Side-chain swaps in a nanobody against a GrpB family protein

This site on a GrpB family protein from the Terrabacteria group mixes nonpolar helical surface with exposed acids and arginines. A binder has to cover the greasy patches while keeping the charges between them paired or solvated.

Target: MSEIDNTHAKVPEAVGRVTTEEQLQAVTVGERKPLNGSVTIADYDPAWPELFEREAEKIRAVLGERIVLLEHVGSTSVPGLAAKPILDILLVVPSSADEAAYVSALEGAGYVLRIREPEWHEHRMLKGDNPAVNLHVFSPGSPEVERMLLFRDWIRRNESDRLVYEHTKRELARKTWKYTQNYADAKTLVVEEILARAVKEA

Starting nanobody: QVQLVESGGGLVQPGGSLRLSCAASGFIILVSEMTWVRQAPGKGPEWIAVINILGSYNRTDSTKGRFTISRDNAKNTLYLQMTSLKPEDTALYYCAKIPSLFDPFDYRGPGTQVTVSS

Here is the predicted structure of the unmutated complex.
């Protein structure tokens, strides 16, 4: 039993992610663009780790000691795995709610704040361009950080589940999706089954 | 399709106890972040407790340690153990799946009514 009582901790003030067009408008910074076509999956590109390292160098240069954790995550971080050619980068700073500490610096490195979700773990997401990057920013201790790293590390070492995940992504990419939620729902149970195996082996 | 169904509410006298259940289907609670929320008449929603993928949990100070969140991963069911109930605990209680980066949408159940009255 891993349940732990922490009676002096505060309940998170933010709940929920965007679920409707109105909610998407509420969390999007700047111009919002709909998903209006097919999802494209590319074969694994061995340049992706090198692109990550170049982006990480830029981020370290502007943030320095403000970085608590900086990791390549998502499918492009897994050798041999076909993926959308968008780098997912996980950045942990001392407080993601303190935008003044990092957003302006990251804008100097070519990133643009696109998502502000104060009600969900104080999440921020900045977009990079050329290469395409989703830069996710959290505070320390976010369970989403642990979840993303567990999934990445498992898929890196488990060929069977890597192939299941790749097959699922390619099958779903052959379809046209009206809403991103429909694509996410179709993928979510497979991801959760993989995570459940990873948790049990840990 | 994701569903959450709460049960175990009802009328209870002050000082009593209840255990609320939230049966989940269409997703796996072992690897999800789950929460209980209550809403009293004329008030906004209030978070009660949250449990994460590692089984650690936090709970609101406002219940002064009387409520405990837990789960049974084999039954895919979330619980709220409530003790020393007071009239001010009267509310609609519902469970929710907190989004992740893989699934950005929140899901909530319809709730179960808890009424604490003499």
């Amino acid at each position: 039993m891993s349940e732990i009582d922490n009676t002096h901790a505060k309940v998170p003030e933010a709940v929920g992610r965007v679920t409707t067009e109105e909610q998407l408008q509420a969390v999007t910074v700047g111009e919002r663009k709909p998903l209006n076509g097919s999802v494209t999956i590319a074969d694994y590109d061995p340049a992706w780790p090198e692109l990550f390292e170049r982006e990480a160098e830029k981020i370290r240069a502007v943030l320095g000691e403000r970085i608590v954790l900086l990791e390549h995550v998502g499918s492009t971080s897994v050798p041999g795995l076909a993926a959308k050619p968008i780098l997912d980068i996980l950045l942990v700073v001392p407080s993601s709610a303190d935008e003044a500490a990092y957003v302006s610096a990251l804008e100097g490195a070519g990133y643009v704040l696109r998502i502000r979700e104060p009600e969900w773990h104080e999440h921020r997401m900045l977009k990079g361009d050329n290469p395409a990057v989703n830069l996710h920013v959290f505070s320390p201790g976010s369970p989403e950080v642990e979840r993303m790293l567990l999934f990445r590390d498992w898929i890196r070492r488990n060929e069977s589940d890597r192939l299941v995940y790749e097959h699922t992504k390619r099958e779903l990419a052959r379809k046209t999706w009206k809403y991103t939620q429909n694509y996410a729902d179709a993928k979510t149970l497979v991801v959760e089954e993989i995570l459940a195996r990873a948790v049990k082996e840990a | 399709q994701v569903q959450l169904v709460e049960s175990g509410g009802g009328l209870v006298q002050p000082g009593g106890s209840l255990r609320l259940s939230c049966a989940a289907s269409g997703f796996i609670i072992l690897v999800s972040e789950m929460t209980w929320v209550r809403q009293a008449p004329g008030k906004g929603p209030e978070w009660i407790a949250v449990i994460n993928i590692l089984g650690s949990y936090n709970r609101t100070d406002s219940t002064k340690g009387r409520f405990t969140i837990s789960r049974d991963n084999a039954k895919n069911t979330l619980y709220l153990q409530m003790t020393s109930l007071k009239p001010e605990d009267t509310a609609l209680y519902y469970c929710a799946k907190i989004p992740s980066l893989f699934d950005p949408f929140d899901y909530r159940g319809p709730g179960t009514q808890v009424t604490v009255s003499s």

All structures and changes in binding are computed, and none is confirmed by measurement. Numbering is sequential along each chain, with no antibody scheme applied. Every swap is made in the binder, on the current lead, meaning the best design so far.

1. D106S replaces a CDR3 aspartate that only grazes target G16, R17 and T19. Swap it in and the nanobody ends up a stronger predicted binder, so this becomes the current lead. The serine sits just as loosely by target G16, R17 and V18, and binder I28 leaves target L189. Shedding a negative charge may suit an acid-rich site, but the contacts do not explain the gain.

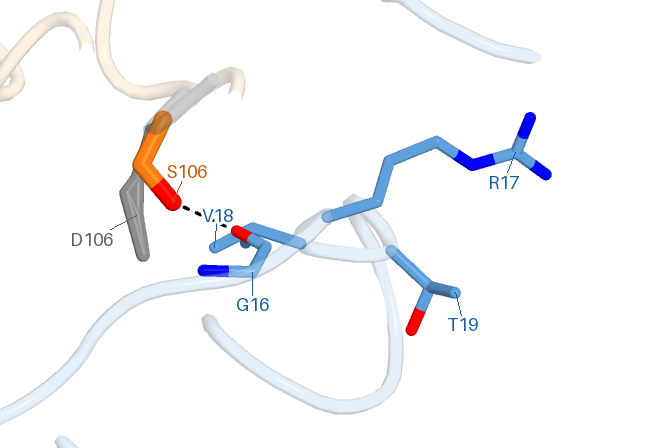
D106S beside target G16, R17, V18 and T19, with the old side chain gray, the new one orange and target residues blue. The close-ups each come from a single predicted structure, whose polar contacts are dashed; some don't hold up in repeat predictions, and the text doesn't count them.

2. G26V adds a branched side chain to a CDR1 glycine lying lightly against target L189. For this variant, the interface is predicted to bind far worse. Valine gets no closer hold on L189, while binder F102 loses target R147 and binder D103 nears the like-charged target E192, though binder S100 gains a hydrogen bond to R147. The loop may need a backbone shape that glycine permits.

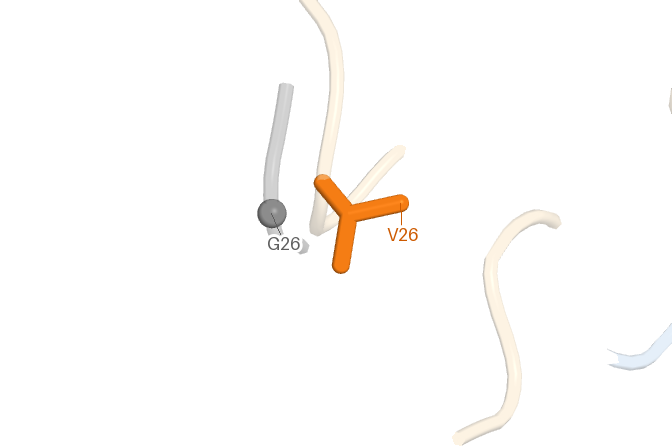
G26V, with no target residue near enough to draw.

3. L54V+S56F+Y57R alters CDR2, where L54 brushes target E146, S56 has no lasting partner and Y57 rests on target E3 and I4. If these swaps are made, binding is likely to be comparable, and they are not kept. V54 settles against E146, while neither F56 nor R57 holds the target. The tyrosine's contacts seem dispensable, unless another swap offsets their loss.

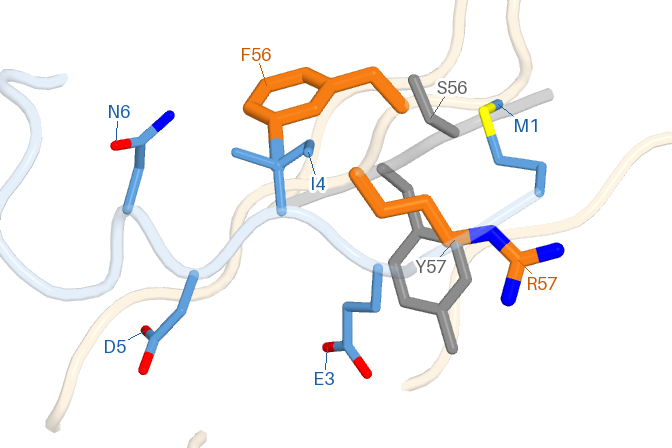
Y57R and S56F near target M1, E3, I4, D5 and N6.

4. V31T changes a CDR1 valine that nestles against target E192, L195 and A196 and hydrogen-bonds through its backbone to target R147. With V31T applied, predicted binding is sharply reduced. Threonine keeps all but the E192 contact. Elsewhere, CDR2 gains contacts at the target's N-terminus, but binder F102 loses target M148 and binder Y107 its bond to target D185. Since the shape hardly changes, the likely cost is a hydroxyl pressed against nonpolar surface.

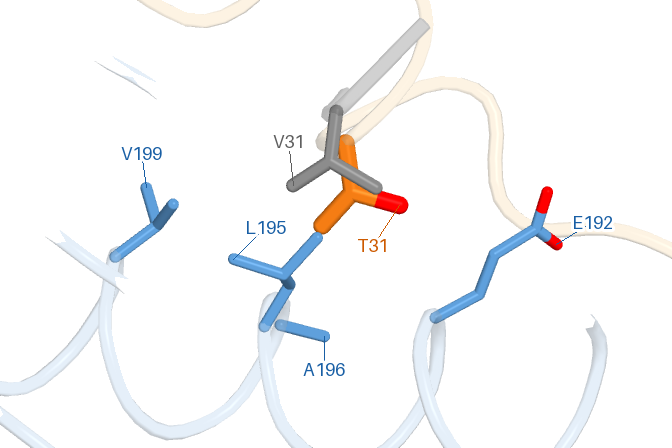
V31T among target E192, L195, A196 and V199.

5. P99M+F105P+Y107T reworks CDR3. P99 lies against target W120 with a backbone hydrogen bond, F105 covers target T19, T180, Q181 and A184, and Y107 hydrogen-bonds to target Q181 and D185. I'd call this set a heavy loser for predicted binding. M99 keeps the backbone bond, but P105 covers less and T107 disengages. The binder shifts, pulling its F102 off target R147, F151 and V191. Lost aromatic packing is a plausible cause, though no single swap can be blamed.

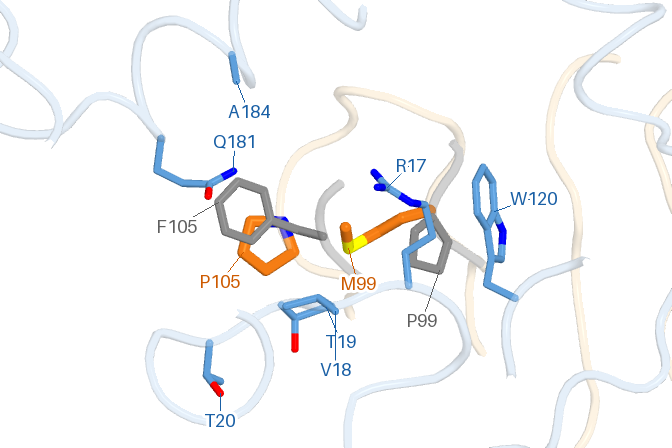
F105P and P99M with target R17, T19, W120, Q181 and A184.

6. E33Q+I53V+I98G spans all three CDRs. E33 hydrogen-bonds to target H121, I53 leans on target R147, and I98 skims target W120. The modelled interaction suffers badly. No reliable bound arrangement emerges, so there are no new contacts to read. An altered bond to H121, a shorter side chain at 53 or a floppier CDR3 could each contribute.

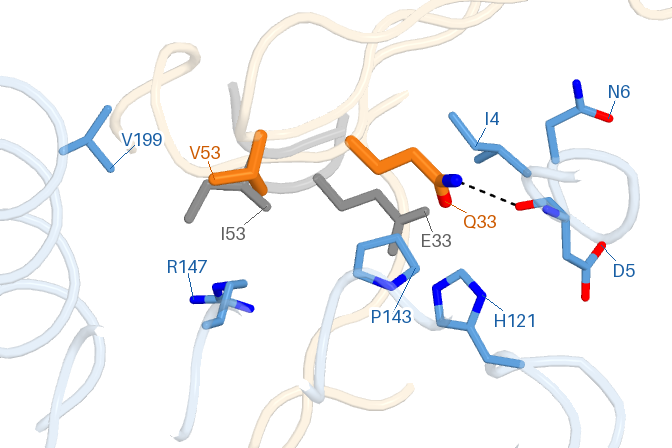
E33Q and I53V with target H121, P143, R147 and V199.

7. F27K+Y57L+Y107Q removes aromatic rings: F27 is marginally in touch with target L189 and E192, Y57 rests on target E3 and I4, and Y107 bonds to target Q181 and D185. Swap these in and the nanobody is expected to end up a much weaker binder. It cannot be placed on the target with confidence, leaving the cause open. One possibility is that F27 supports the fold of CDR1.

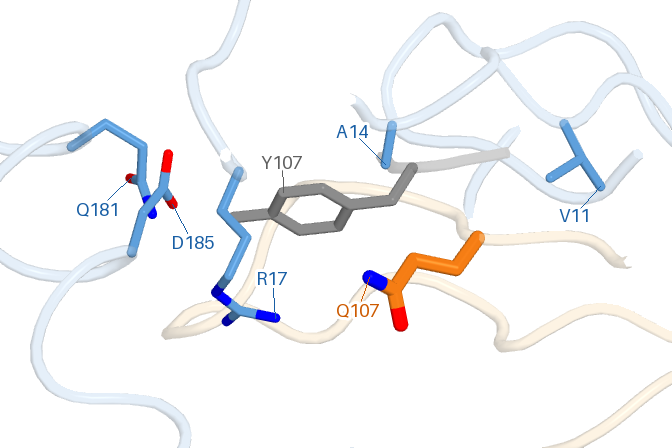
Y107Q near target V11, A14, R17, Q181 and D185.

8. D103F replaces a CDR3 aspartate that touches target T188 and sits near another acid, target D185. For the D103F variant, the computed interface binds worse. Phenylalanine keeps T188 and removes the repulsion, but finds no new partner. The contacts do not account for the loss; perhaps aspartate helps shape the loop.

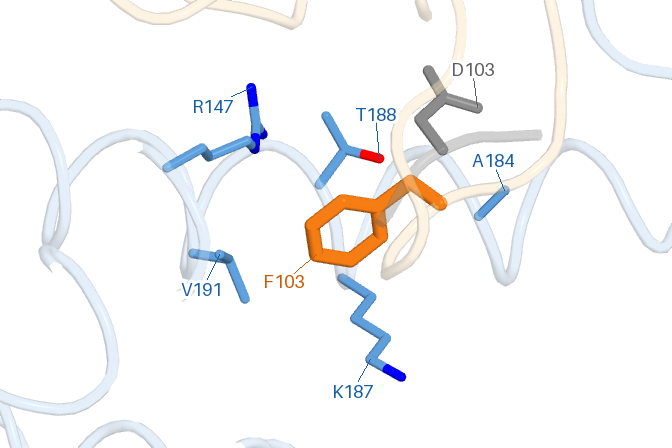
D103F beside target A184, K187, T188 and V191.

9. S32N enlarges a CDR1 serine that just reaches target R147 and E192. If S32N is made, binding is likely to be comparable, so the current lead stands. Asparagine hydrogen-bonds to E192, while binder S100 stops packing against R147. The two may cancel, or the new bond may merely replace one to water.

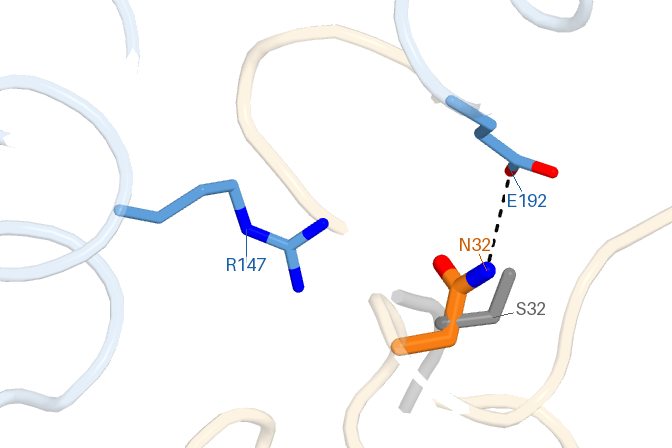
S32N with target R147 and E192.

10. S32N+S56P+F105R combines that swap with changes at S56, which has no steady partner, and F105, which covers target T19, T180, Q181 and A184. With these applied, binding is predicted to be enhanced, and all three enter the current lead. R105 lies along target Q181 and forms a salt bridge with target D185, N32 bonds to target E192, and P56 stays free. The binder shifts: its I53 and L54 gain target E146 and P143 respectively, its S100 hydrogen-bonds to target R147, and its K97 loses a salt bridge to E192. S32N alone is neutral, so the new charge pair is an appealing explanation, but proline stiffening CDR2 or a joint effect could also be responsible.

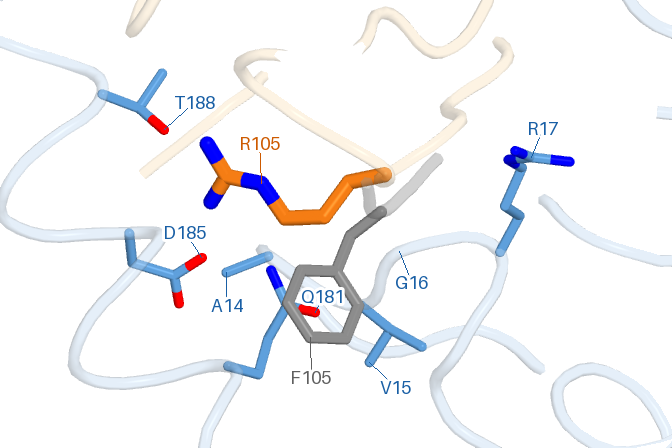
F105R with target R17, Q181, D185 and T188.

11. L54Y replaces a CDR2 leucine now seated on target P143 and E146. I'd call L54Y a loser for predicted binding. Tyrosine keeps both partners and binder F102 gains target M148, but binder I53 loses target R147. The bulkier ring may unseat its neighbour.

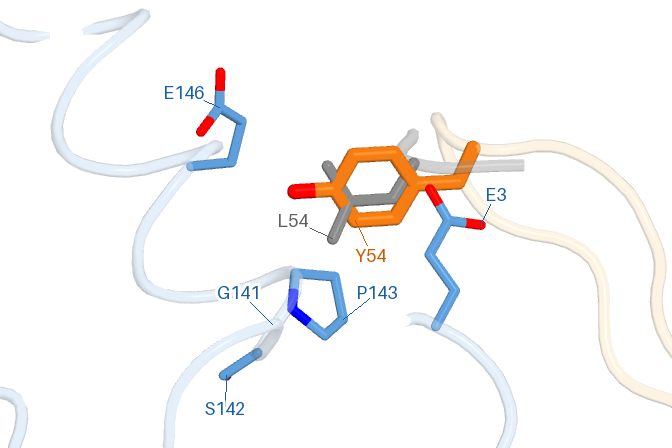
L54Y beside target G141, S142, P143 and E146.

12. I28L+L54I+S106K exchanges isomers and adds a charge. I28 contacts target E192, E193 and A196, L54 sits on target P143 and E146, and S106 skirts target V15, G16 and R17. The predicted interaction suffers. In a shifted complex, L28 retains only E192, backbone bond included, I54 keeps its partners, and K106 reaches target I4. Thinner packing at 28 is a reasonable suspect, though this step does not isolate it.

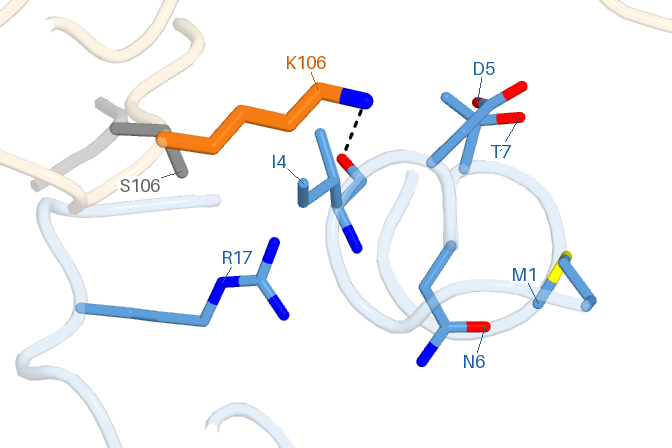
S106K near target I4, D5, N6 and R17.

13. I29V trims a CDR1 residue with no persistent target contact. Swap it in and the nanobody is predicted to bind just like the current lead, which stays. Valine also stays clear of the target, probably explaining the tolerance. Elsewhere, binder W47 gains target A9 and binder R105 loses packing against target D185.

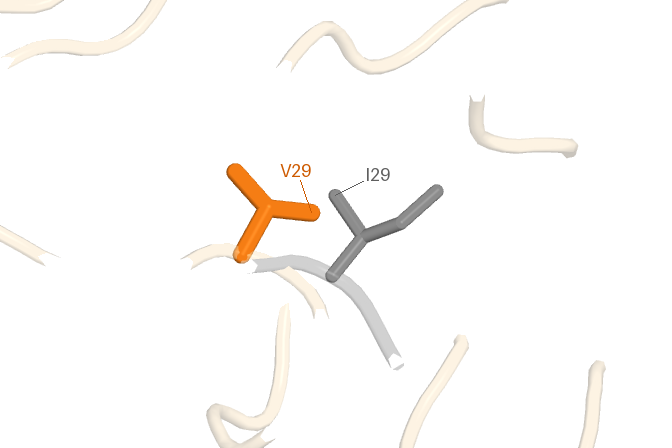
I29V, with no target residue within drawing range.

14. F102L shrinks a CDR3 side chain set against target F151, V191 and L195. For this variant, the modelled interface binds no differently, and the swap is dropped. Leucine holds only V191, but the binder moves and its L101 gains packing on target E144, which may compensate.

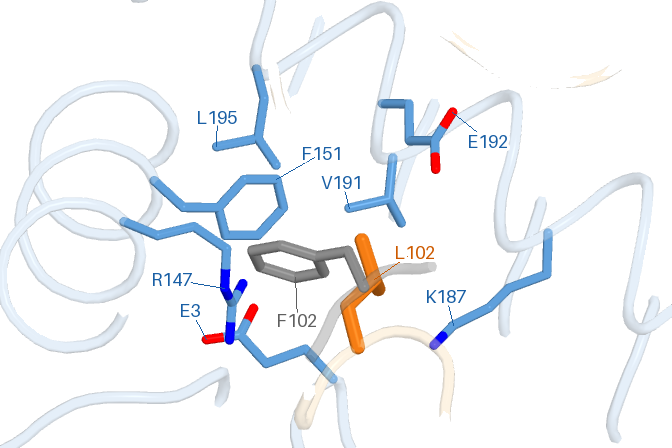
F102L among target R147, F151, V191 and L195.

15. L101I moves the branch point of a CDR3 leucine tucked among target W120, H136, F138 and M148, its backbone bonded to target E144. If L101I is made, binding is likely to be similar, so leucine stays. Isoleucine gives up only F138, suggesting that this pocket accepts either aliphatic shape.

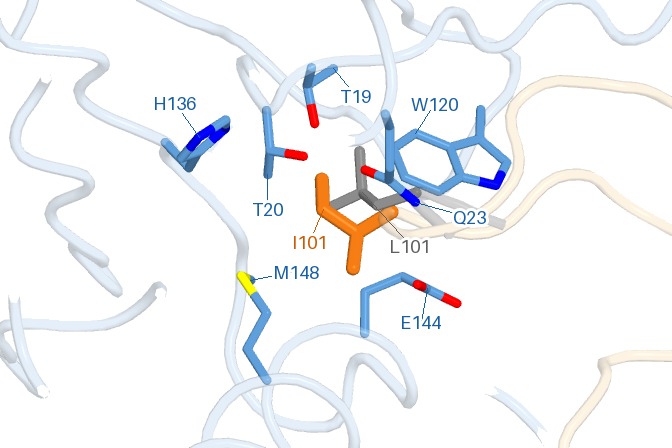
L101I with target W120, H136, E144 and M148.

16. N52D+P99R+L101I repeats that swap alongside changes at N52, which touches target P143, and P99, which meets target R17 and bonds through its backbone to target W120. With these applied, binding is presumably maintained, and none is carried forward. D52 keeps P143, I101 again loses target F138, and R99 keeps the backbone bond while adding a salt bridge to target E117. That gain may be offset by lost proline rigidity, or by binder E33 approaching the acidic target E144.

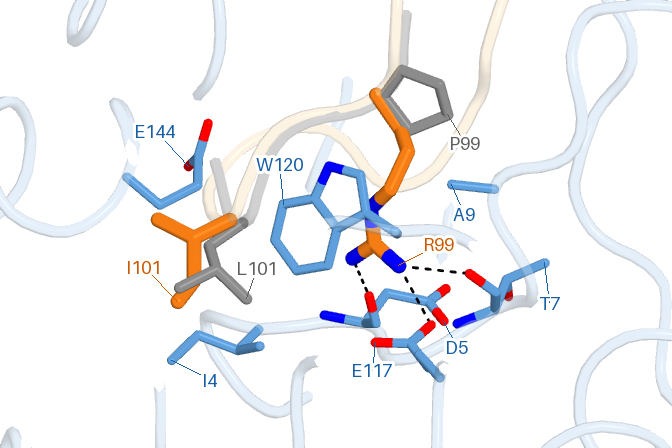
L101I and P99R with target E117, W120 and E144.

17. N32Y replaces the CDR1 asparagine that hydrogen-bonds to target E192. I'd call N32Y neutral for predicted binding, and the current lead is unchanged. Tyrosine both bonds to E192 and lies against it. As the binder shifts, its L30 reaches target K200, but its R105 loses the salt bridge to target D185, so gains and losses plausibly balance.

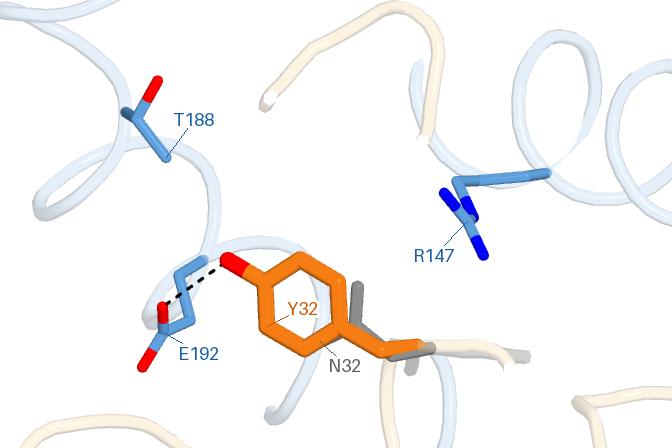
N32Y beside target R147, T188 and E192.

18. Y107F removes the hydroxyl from a CDR3 tyrosine that has no stable target contact in the current lead. The computed interaction is essentially unaffected, and the swap is not kept. Phenylalanine merely grazes target P12. The hydroxyl probably matters little because its earlier bonds are already gone.

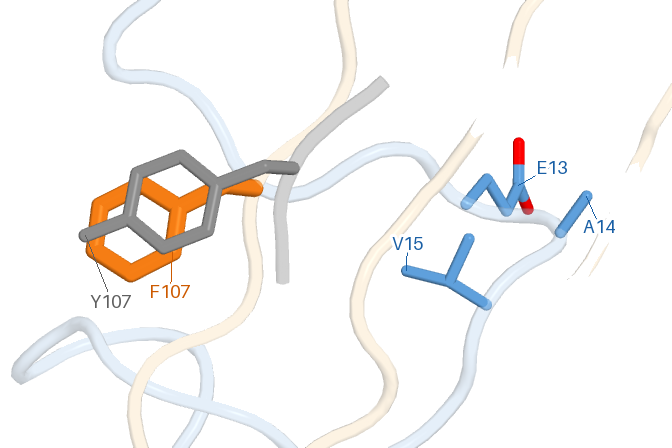
Y107F near target E13, A14 and V15.

The best design overall comes from step 10 and carries S32N+S56P+F105R+D106S. Its interface is modelled with confidence, and it is predicted to bind far better than the starting nanobody.

Final nanobody: QVQLVESGGGLVQPGGSLRLSCAASGFIILVNEMTWVRQAPGKGPEWIAVINILGPYNRTDSTKGRFTISRDNAKNTLYLQMTSLKPEDTALYYCAKIPSLFDPRSYRGPGTQVTVSS

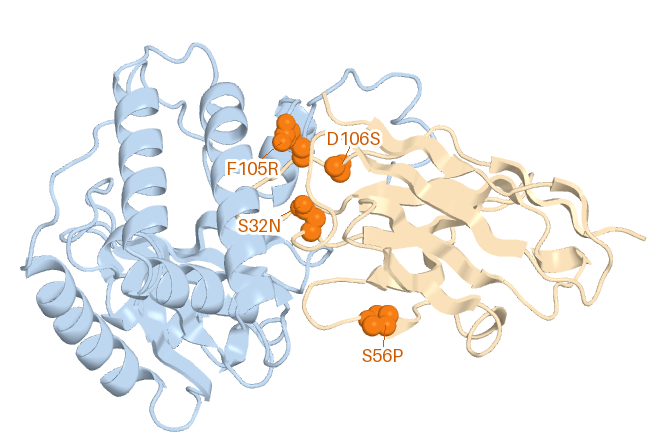
The whole final complex, with the target pale blue, the binder pale orange and side chains that differ from the start as orange spheres.

The predictions favor a nonpolar core edged with polar partners. In CDR1, binder I28, L30 and V31 cover the target helix from E192 to V199, with position 31 preferring valine to its polar look-alike. In CDR3, binder L101 fills the pocket at target W120, H136 and M148, and binder F102 covers target F151, V191 and L195. Isoleucine at 101 or leucine at 102 serves about as well. In CDR2, aliphatic I53 and L54 suit the surface at target P143, E146 and R147.

Around this core, the favored design pairs binder N32 with target E192, binder E33 with target H121, binder S100 with target R147 and binder R105 with target D185, although an added polar bond does not guarantee better predicted binding. Serine is preferred to aspartate at binder position 106, while 29 and 107 tolerate conservative swaps. The predictions argue against G26V, V31T, L54Y and D103F, and for caution with combined swaps that strip out several aromatic side chains at once.